# Substitutions in a nanobody against a Bacillaceae glutaredoxin

The starting design is a nanobody (VHH) that sits against a Bacillaceae glutaredoxin using all three CDR loops and part of its framework. Nothing here is measured; both the structures and the outcomes are computed predictions.

Target sequence: MTEKSWVLLEDNQFILYSRARCPLCDEAKVILEEVKRESGIGYKEIDIHSDDVLLEKFALMIPVIEWKEEIVQYGKADKSALNGLLQK

Starting design: QVQLQESGGGLVQPGGSLRLSCAASGFTIEDEYMYWVRQAPEKGLEWVSTIIDEEDTTYYKESVKGRFTVSRDNAKNTLYLQMNSLKPEDAAQYYCATDIIEEDGDMIFYRGQGTQVTVSS

The two are predicted to dock like this:
């Protein structure tokens, strides 16, 4: 594998929309860290209170996991489903 | 054991005002993220407002900013929503709500029975 292959993979990452005091958000982070460790595909975490648009969209849905600009999970994270997205 | 009871809904004319109340029991509202949400016929739940922490930090959906004010009286364990300049689009069943972390770690969404707000010309 050449190094240029790895650059293309870094353009794809999950986004986790979360808040403080959220056990389901903490569980989602644990799962995303496991996916990152196993696949090399990382994630970015965004607190929904940082942006009024995010609050309006997601206040009742957190945690929300986005992949390639689409919402793929919300509420409870499922590691097998996330890995399935990466295998396709 | 967790209970929320909304009141104060009614029929108002466009431009009118209502003050909703939500009496809470079984938990301390000061310790939780407290929400107002609403549901119009044939629509899903829509987030309206949030109040959090000891400083009463508040957040509002864009369409109600400047017209609605969320507040609470922690001594009475009661949440309020002052609604001014009401519009037909605000007509809905209004609920107060919260997420409570149970002892087993589950996060459970609770809401009351709701109170109806009707805006008609």
């Amino acid at each position: 594998m050449t190094e240029k292959s790895w650059v293309l993979l870094e353009d794809n990452q999950f986004i986790l929309y979360s808040r403080a005091r959220c056990p389901l958000c903490d569980e989602a982070k644990v799962i995303l860290e496991e996916v990152k460790r196993e696949s090399g595909i990382g994630y970015k975490e965004i607190d929904i209170h940082s942006d009024d648009v995010l609050l309006e969209k997601f206040a009742l849905m957190i945690p929300v996991i986005e992949w390639k600009e689409e919402i793929v999970q919300y509420g409870k994270a499922d590691k097998s489903a996330l890995n399935g997205l990466l295998q396709k | 054991q967790v209970q929320l009871q909304e009141s104060g809904g009614g029929l108002v004319q466009p431009g009118g005002s209502l003050r909703l109340s939500c009496a809470a029991s079984g938990f301390t509202i000061e310790d939780e993220y407290m929400y107002w949400v609403r549901q119009a016929p044939e629509k899903g739940l829509e987030w309206v407002s949030t109040i959090i922490d000891e400083e009463d930090t508040t957040y509002y959906k864009e369409s109600v900013k400047g017209r609605f004010t969320v507040s609470r009286d922690n001594a009475k364990n009661t949440l309020y929503l002052q609604m001014n300049s009401l519009k037909p689009e605000d007509a809905a069943q209004y609920y107060c709500a919260t997420d409570i972390i149970e002892e087993d770690g589950d996060m459970i969404f609770y809401r009351g029975q709701g109170t109806q707000v009707t805006v008609s010309s």

Numbering runs sequentially along each chain, without an antibody scheme. In CDR1, Y33 lies against target R19, R21 and H49, Y35 hydrogen-bonds to R19, and D31 makes a backbone hydrogen bond with R21. In CDR3, D99 forms a salt bridge with target R19, while I101 and M107 cover target C22, P23 and L24. In CDR2, Y59 rests on target H49 and L55. Framework residues V37, L45 and W47 gather around target L60, and binder K61 and K65 pair with target E56 and D52, respectively.

Each mutant is made from, and compared with, the parent sequence, meaning the best design so far.

## D53G and Y59H

With D53G and Y59H, the binder is expected to bind more tightly. H59 keeps the tyrosine's contacts with target H49 and L55 and adds a hydrogen bond to target D52, whose carboxylate suits a histidine donor. Binder I52 and K65 also settle against target H49 and D52. Position 53 makes no steady contact, though glycine might help by relaxing CDR2. Both substitutions carry forward.

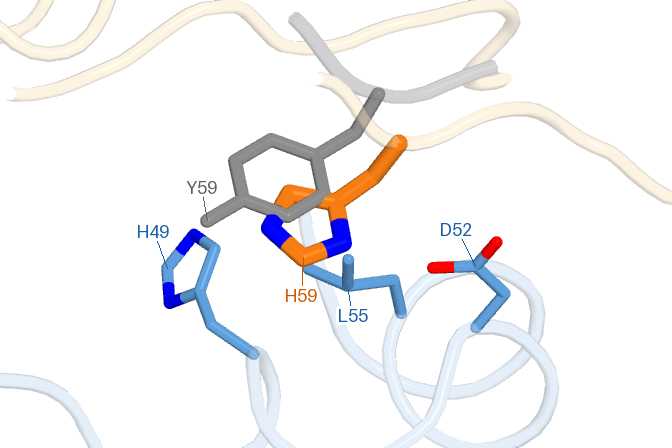
Y59H beside target H49, D52 and L55, with the old side chain gray, the new one orange and target residues blue. Dashes in these pictures mark polar contacts in a single prediction; the description keeps to bonds found in a majority of the models.

## D31G and G105M

As long as D31G and G105M are included, the binder is predicted to underperform the parent sequence. The backbone hydrogen bond to target R21 survives, and M105 in CDR3 leans on target P23, which glycine only grazes. These contacts do not explain the decline, and the pair is dropped.

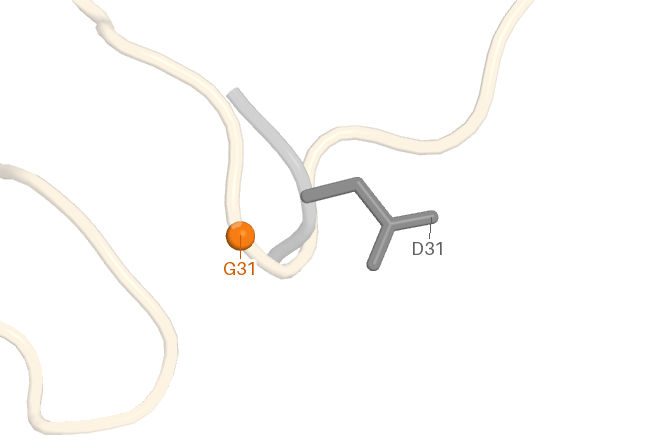
D31G, with no target residue near enough to draw.

## E32Q and M107Y

E32Q with M107Y greatly weakens predicted binding, and the mutant cannot be placed reliably. In the parent sequence, E32 forms a salt bridge with target R21 and M107 lies against target C22 and P23. Losing the charge, replacing a flexible chain with a bulky ring, or both could be responsible.

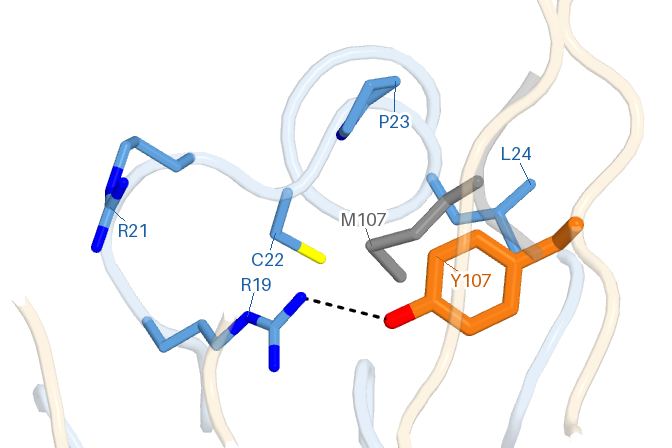
M107Y with target R19, R21, C22, P23 and L24.

## Y33K and Y35W

With Y33K and Y35W, the binder is expected to bind far less tightly. No dependable binding position emerges. Lysine replaces the ring lying against target R19, R21 and H49 with a positive charge that the arginines may repel, while tryptophan lacks the hydroxyl that Y35 can offer R19.

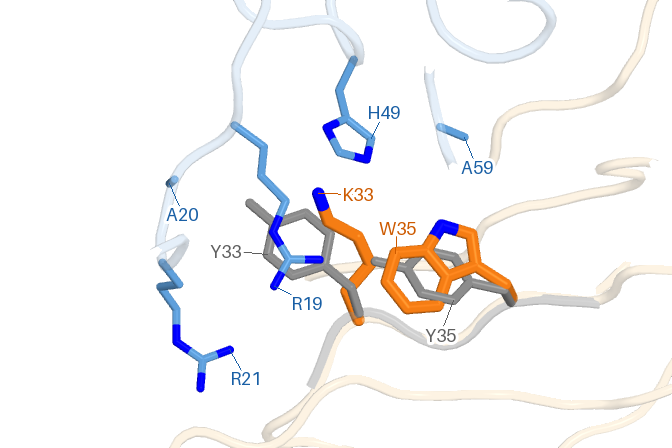
Y33K and Y35W laid onto the earlier design's pose, near target R19, R21 and H49.

## Y33F and Y35W

Carrying Y33F and Y35W, the binder is predicted to track the parent sequence closely. F33 keeps target R21 and H49 and exchanges R19 for A20, while W35 only brushes R19. The previous mutant differs only at position 33, so alongside W35 phenylalanine is clearly favored over lysine. Neither tyrosine hydroxyl seems indispensable, but the parent sequence stays.

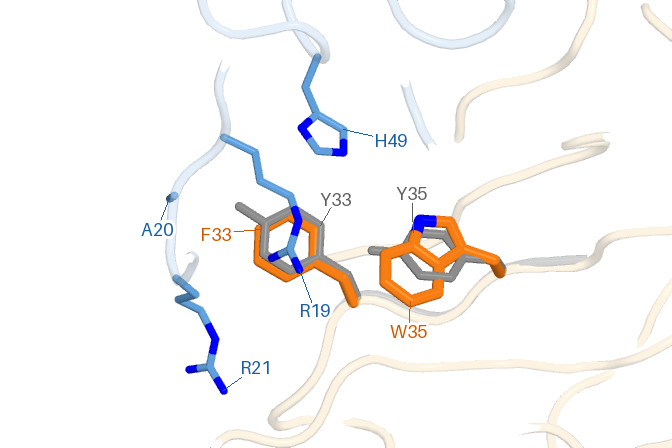
Y33F and Y35W with target R19, A20, R21 and H49.

## H59Y and M107V

H59Y with M107V sharply weakens modelled binding and leaves the pose uncertain. The reversion removes the histidine that bonds to target D52, and the short, branched valine may not reach target C22 and P23 as methionine does. The two effects cannot be separated here.

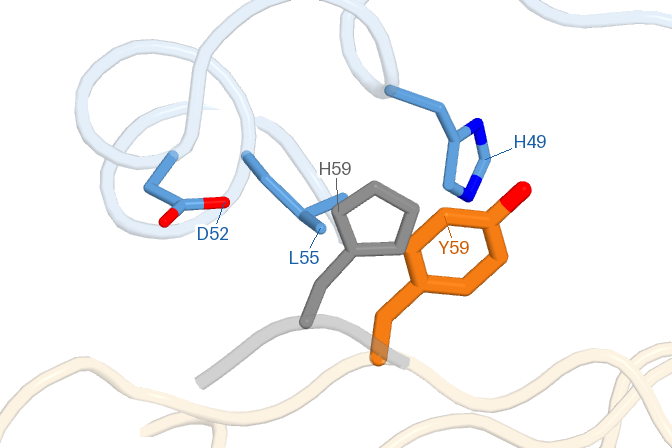
H59Y with target H49, D52 and L55.

## D99E and G105V

With D99E and G105V in CDR3, the binder is expected to bind less tightly. E99 keeps the salt bridge to target R19, but binder Y35 loses its hydrogen bond to that arginine, perhaps because the longer acid shifts it. V105 offers little in return, only skimming target P23 and L24.

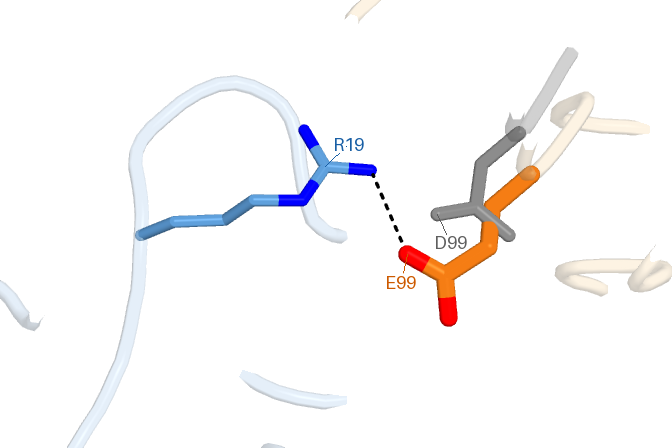
D99E beside target R19.

## H59Y and I101V

As long as H59Y and I101V are present, the binder is predicted to fall short of the parent sequence. V101 still meets target P23, and Y59 still meets target H49 and L55, but the hydrogen bond to target D52 disappears. Binder I52 and K65 lose their packing, and binder E62 comes close to target D52, where the two negative charges may repel.

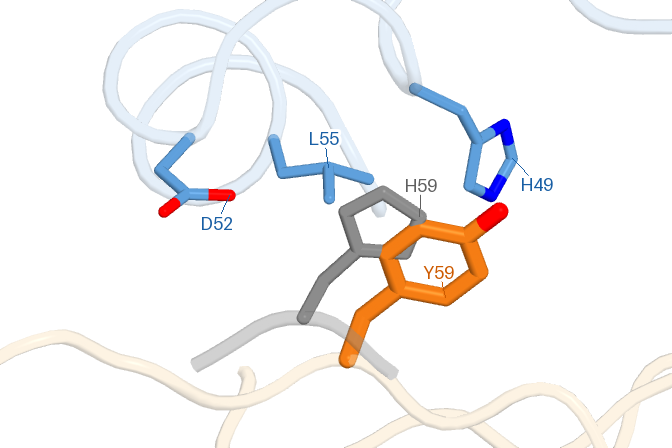
H59Y near target H49, D52 and L55.

## T50H and I52D

T50H with I52D severely weakens predicted binding, and no trustworthy pose remains. Both CDR2 positions face target H49 in the parent sequence, I52 closely and T50 lightly. A larger ring at 50 may crowd that spot, and an acid at 52 may be costly to bury.

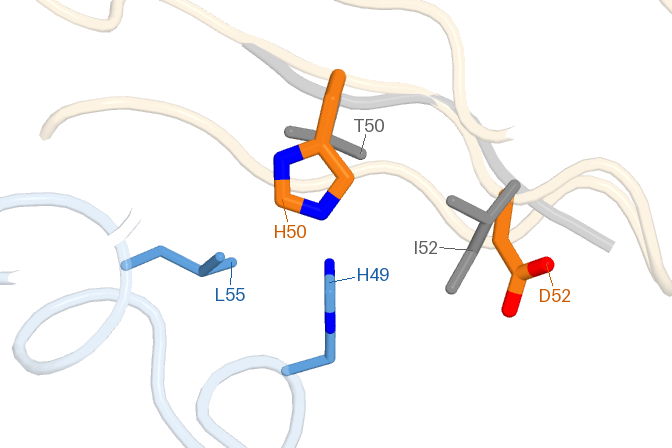
T50H and I52D laid onto the earlier design's pose, with target H49 and L55.

## Y35A and I101V

With Y35A and I101V, the binder is expected to hold the target less tightly. Alanine gives up the hydrogen bond to target R19 and makes no lasting contact, while the smaller V101 still rests on target P23. Trimming both side chains plausibly leaves the interface less well filled.

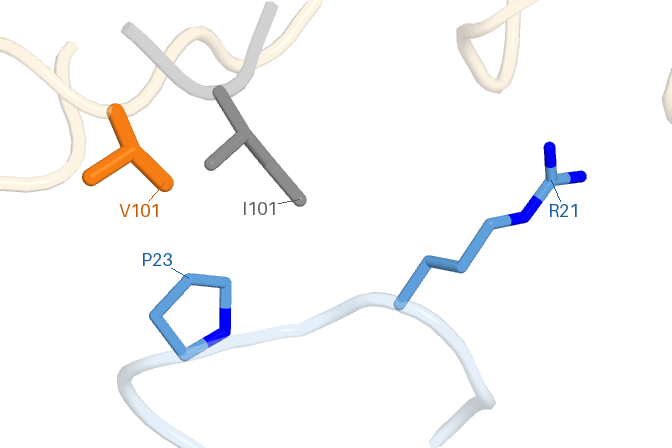
I101V with target R21 and P23.

## Y35W and M107Y

Carrying Y35W and M107Y, the binder is predicted to fall far behind the parent sequence. W35 lies against target R19 without the hydrogen bond, and Y107 meets target L24 instead of C22 and P23. Because W35 is tolerated alongside F33, suspicion falls more on Y107, although it is not tested alone.

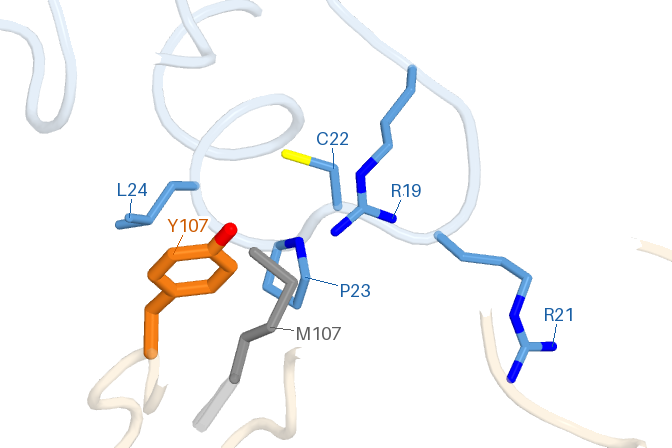
M107Y near target R19, R21, C22, P23 and L24.

## D99Y and E102D

D99Y with E102D improves predicted binding. Position 99 trades its salt bridge with target R19 for hydrogen bonds to the backbone of target A59, L60 and M61, plus contact with I62. Tyrosine suits this loop, offering a hydroxyl to the backbone and a ring to the nonpolar side chain. Binder Y35 and M107 gain contact with target A59 and I62, respectively, while K65 loses its packing against target D52.

Position 102 makes no steady contact before or after, so Y99 is the likelier contributor. Both substitutions enter the parent sequence.

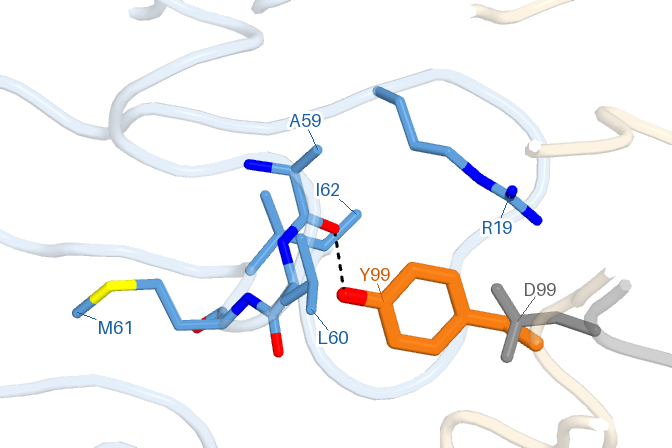
D99Y with target R19, A59, L60, M61 and I62.

## Y35N and H59A

With Y35N and H59A, the binder is expected to bind much less tightly, and its placement becomes unreliable. In the parent sequence, Y35 reaches target R19 and A59, and H59 engages target H49, D52 and L55. The shorter replacements probably leave both patches poorly supported.

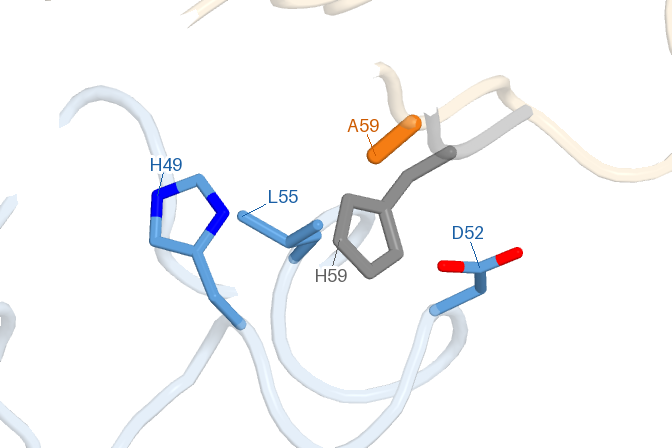
H59A with target H49, D52 and L55.

## E32D and F109M

As long as E32D and F109M are included, the binder is predicted to trail the parent sequence. D32 turns a glancing contact with target R21 into a salt bridge, and M109 in CDR3 still touches target L60. However, binder V37 loses target L60 and Y35 loses target A59, suggesting that the phenylalanine ring helps organize this nonpolar patch.

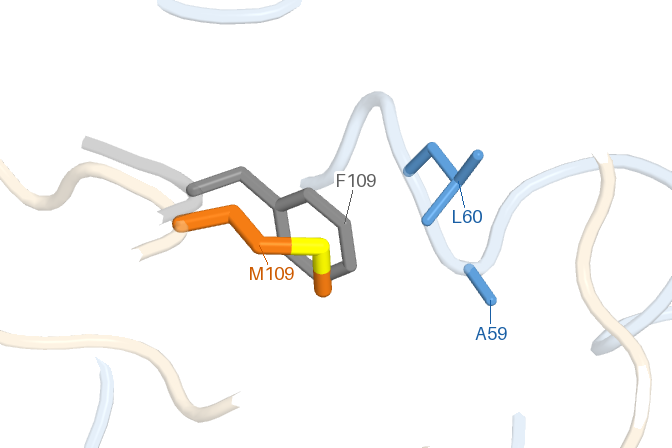
F109M with target A59 and L60.

## I52P and M107G

I52P with M107G greatly weakens computed binding. Proline loses the isoleucine's contact with target H49 and may strain CDR2. Where methionine spans target C22, L24 and I62, glycine only grazes L24, likely leaving that hydrophobic surface uncovered.

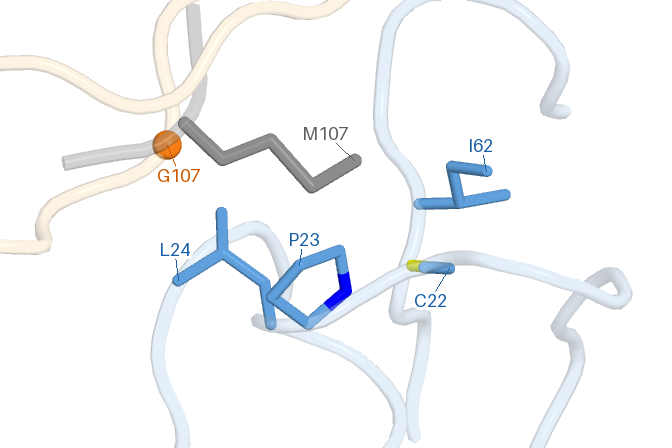
M107G with target C22, P23, L24 and I62.

## Y33E and I101M

With Y33E and I101M, the binder is expected to bind less tightly. E33 gains a salt bridge to target R19 and a hydrogen bond to H49 but leaves R21, while M101 stays on target P23. Binder Y35 loses its bond to target R19, and Y99 loses target M61 and I62. The new charge pair may come at the expense of neighboring contacts.

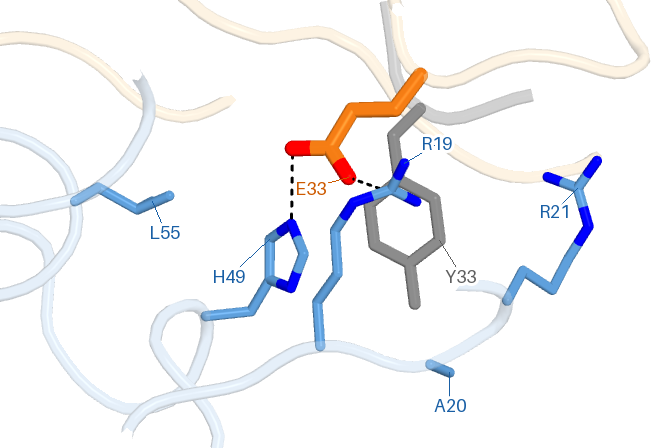
Y33E with target R19, A20, R21, H49 and L55.

## E32D and I52Q

Carrying E32D and I52Q, the binder is predicted to outbind the parent sequence. D32 loses a faint contact with target R21, and Q52 touches target H49 more lightly than isoleucine does. The contacts do not account for the gain, and neither substitution can be credited alone. Both carry forward.

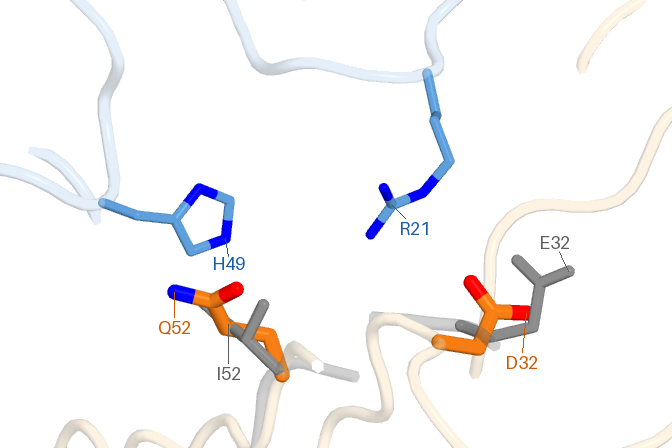
E32D and I52Q with target R21 and H49.

## M107I and F109L

M107I with F109L sharply weakens predicted binding, with no reliable pose to inspect. In the parent sequence, M107 covers target C22 and L24, and F109 meets target L60. Both replacements remain hydrophobic, so reach and shape appear to matter at one or both sites.

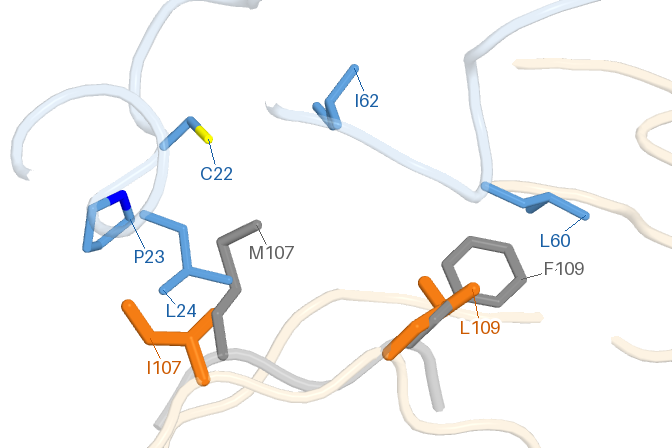
M107I and F109L with target C22, P23, L24, L60 and I62.

## Y33W and Y35W

With Y33W and Y35W, the binder is expected to bind far less tightly and cannot be positioned with confidence. The tyrosines they replace both contact target R19. Since F33 with W35 is tolerated in an earlier parent sequence, two tryptophans may simply be too bulky here.

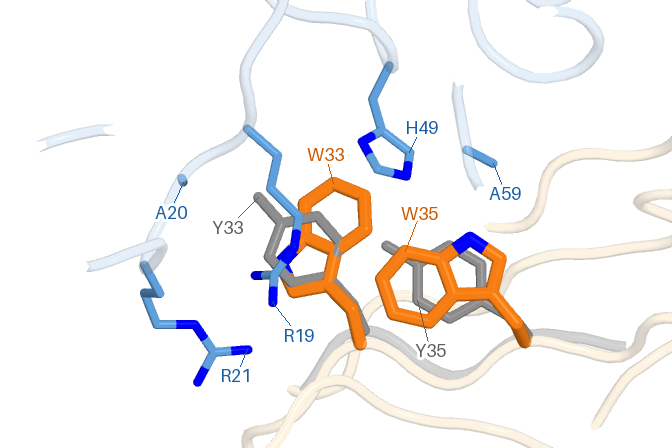
Y33W and Y35W with target R19, A20, R21, H49 and A59.

## The final design

The best design carries E32D, I52Q, D53G, Y59H, D99Y and E102D. It is predicted to bind far better than the starting design, with moderate confidence in the modelled interface.

Final sequence: QVQLQESGGGLVQPGGSLRLSCAASGFTIEDDYMYWVRQAPEKGLEWVSTIQGEEDTTHYKESVKGRFTVSRDNAKNTLYLQMNSLKPEDAAQYYCATYIIDEDGDMIFYRGQGTQVTVSS

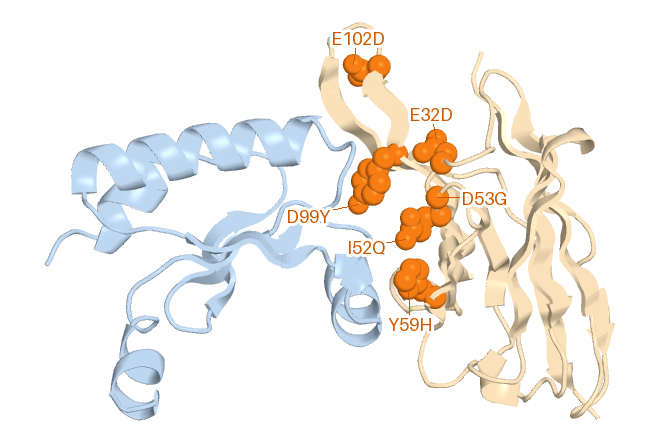
The final complex, with the target pale blue, the binder pale orange and side chains that differ from the start as orange spheres.

## What this target wants from a binder

The predictions favor rings that combine packing with hydrogen bonding: histidine at binder position 59, facing target H49, D52 and L55, and tyrosine at 99, facing the target loop from A59 to I62. Around target R19 and R21, they favor tyrosines at 33 and 35, with F33 plus W35 about equal.

For the target's nonpolar surfaces, they favor I101 on P23, a long, flexible M107 over C22 and L24, and F109 joining V37 and L45 around L60. Framework W47, K61 and K65 support the target helix bearing D52 and E56, although these positions are never varied.

The predictions disfavor mutants with a charge at 33, small residues at 35, paired tryptophans at 33 and 35, or aspartate or proline at binder position 52, where glutamine is accepted. Every mutant replacing H59 fares worse, and every one replacing M107 far worse. Because substitutions come in pairs, these preferences are inferences, but they point toward preserving close packing rather than trading it for an extra salt bridge.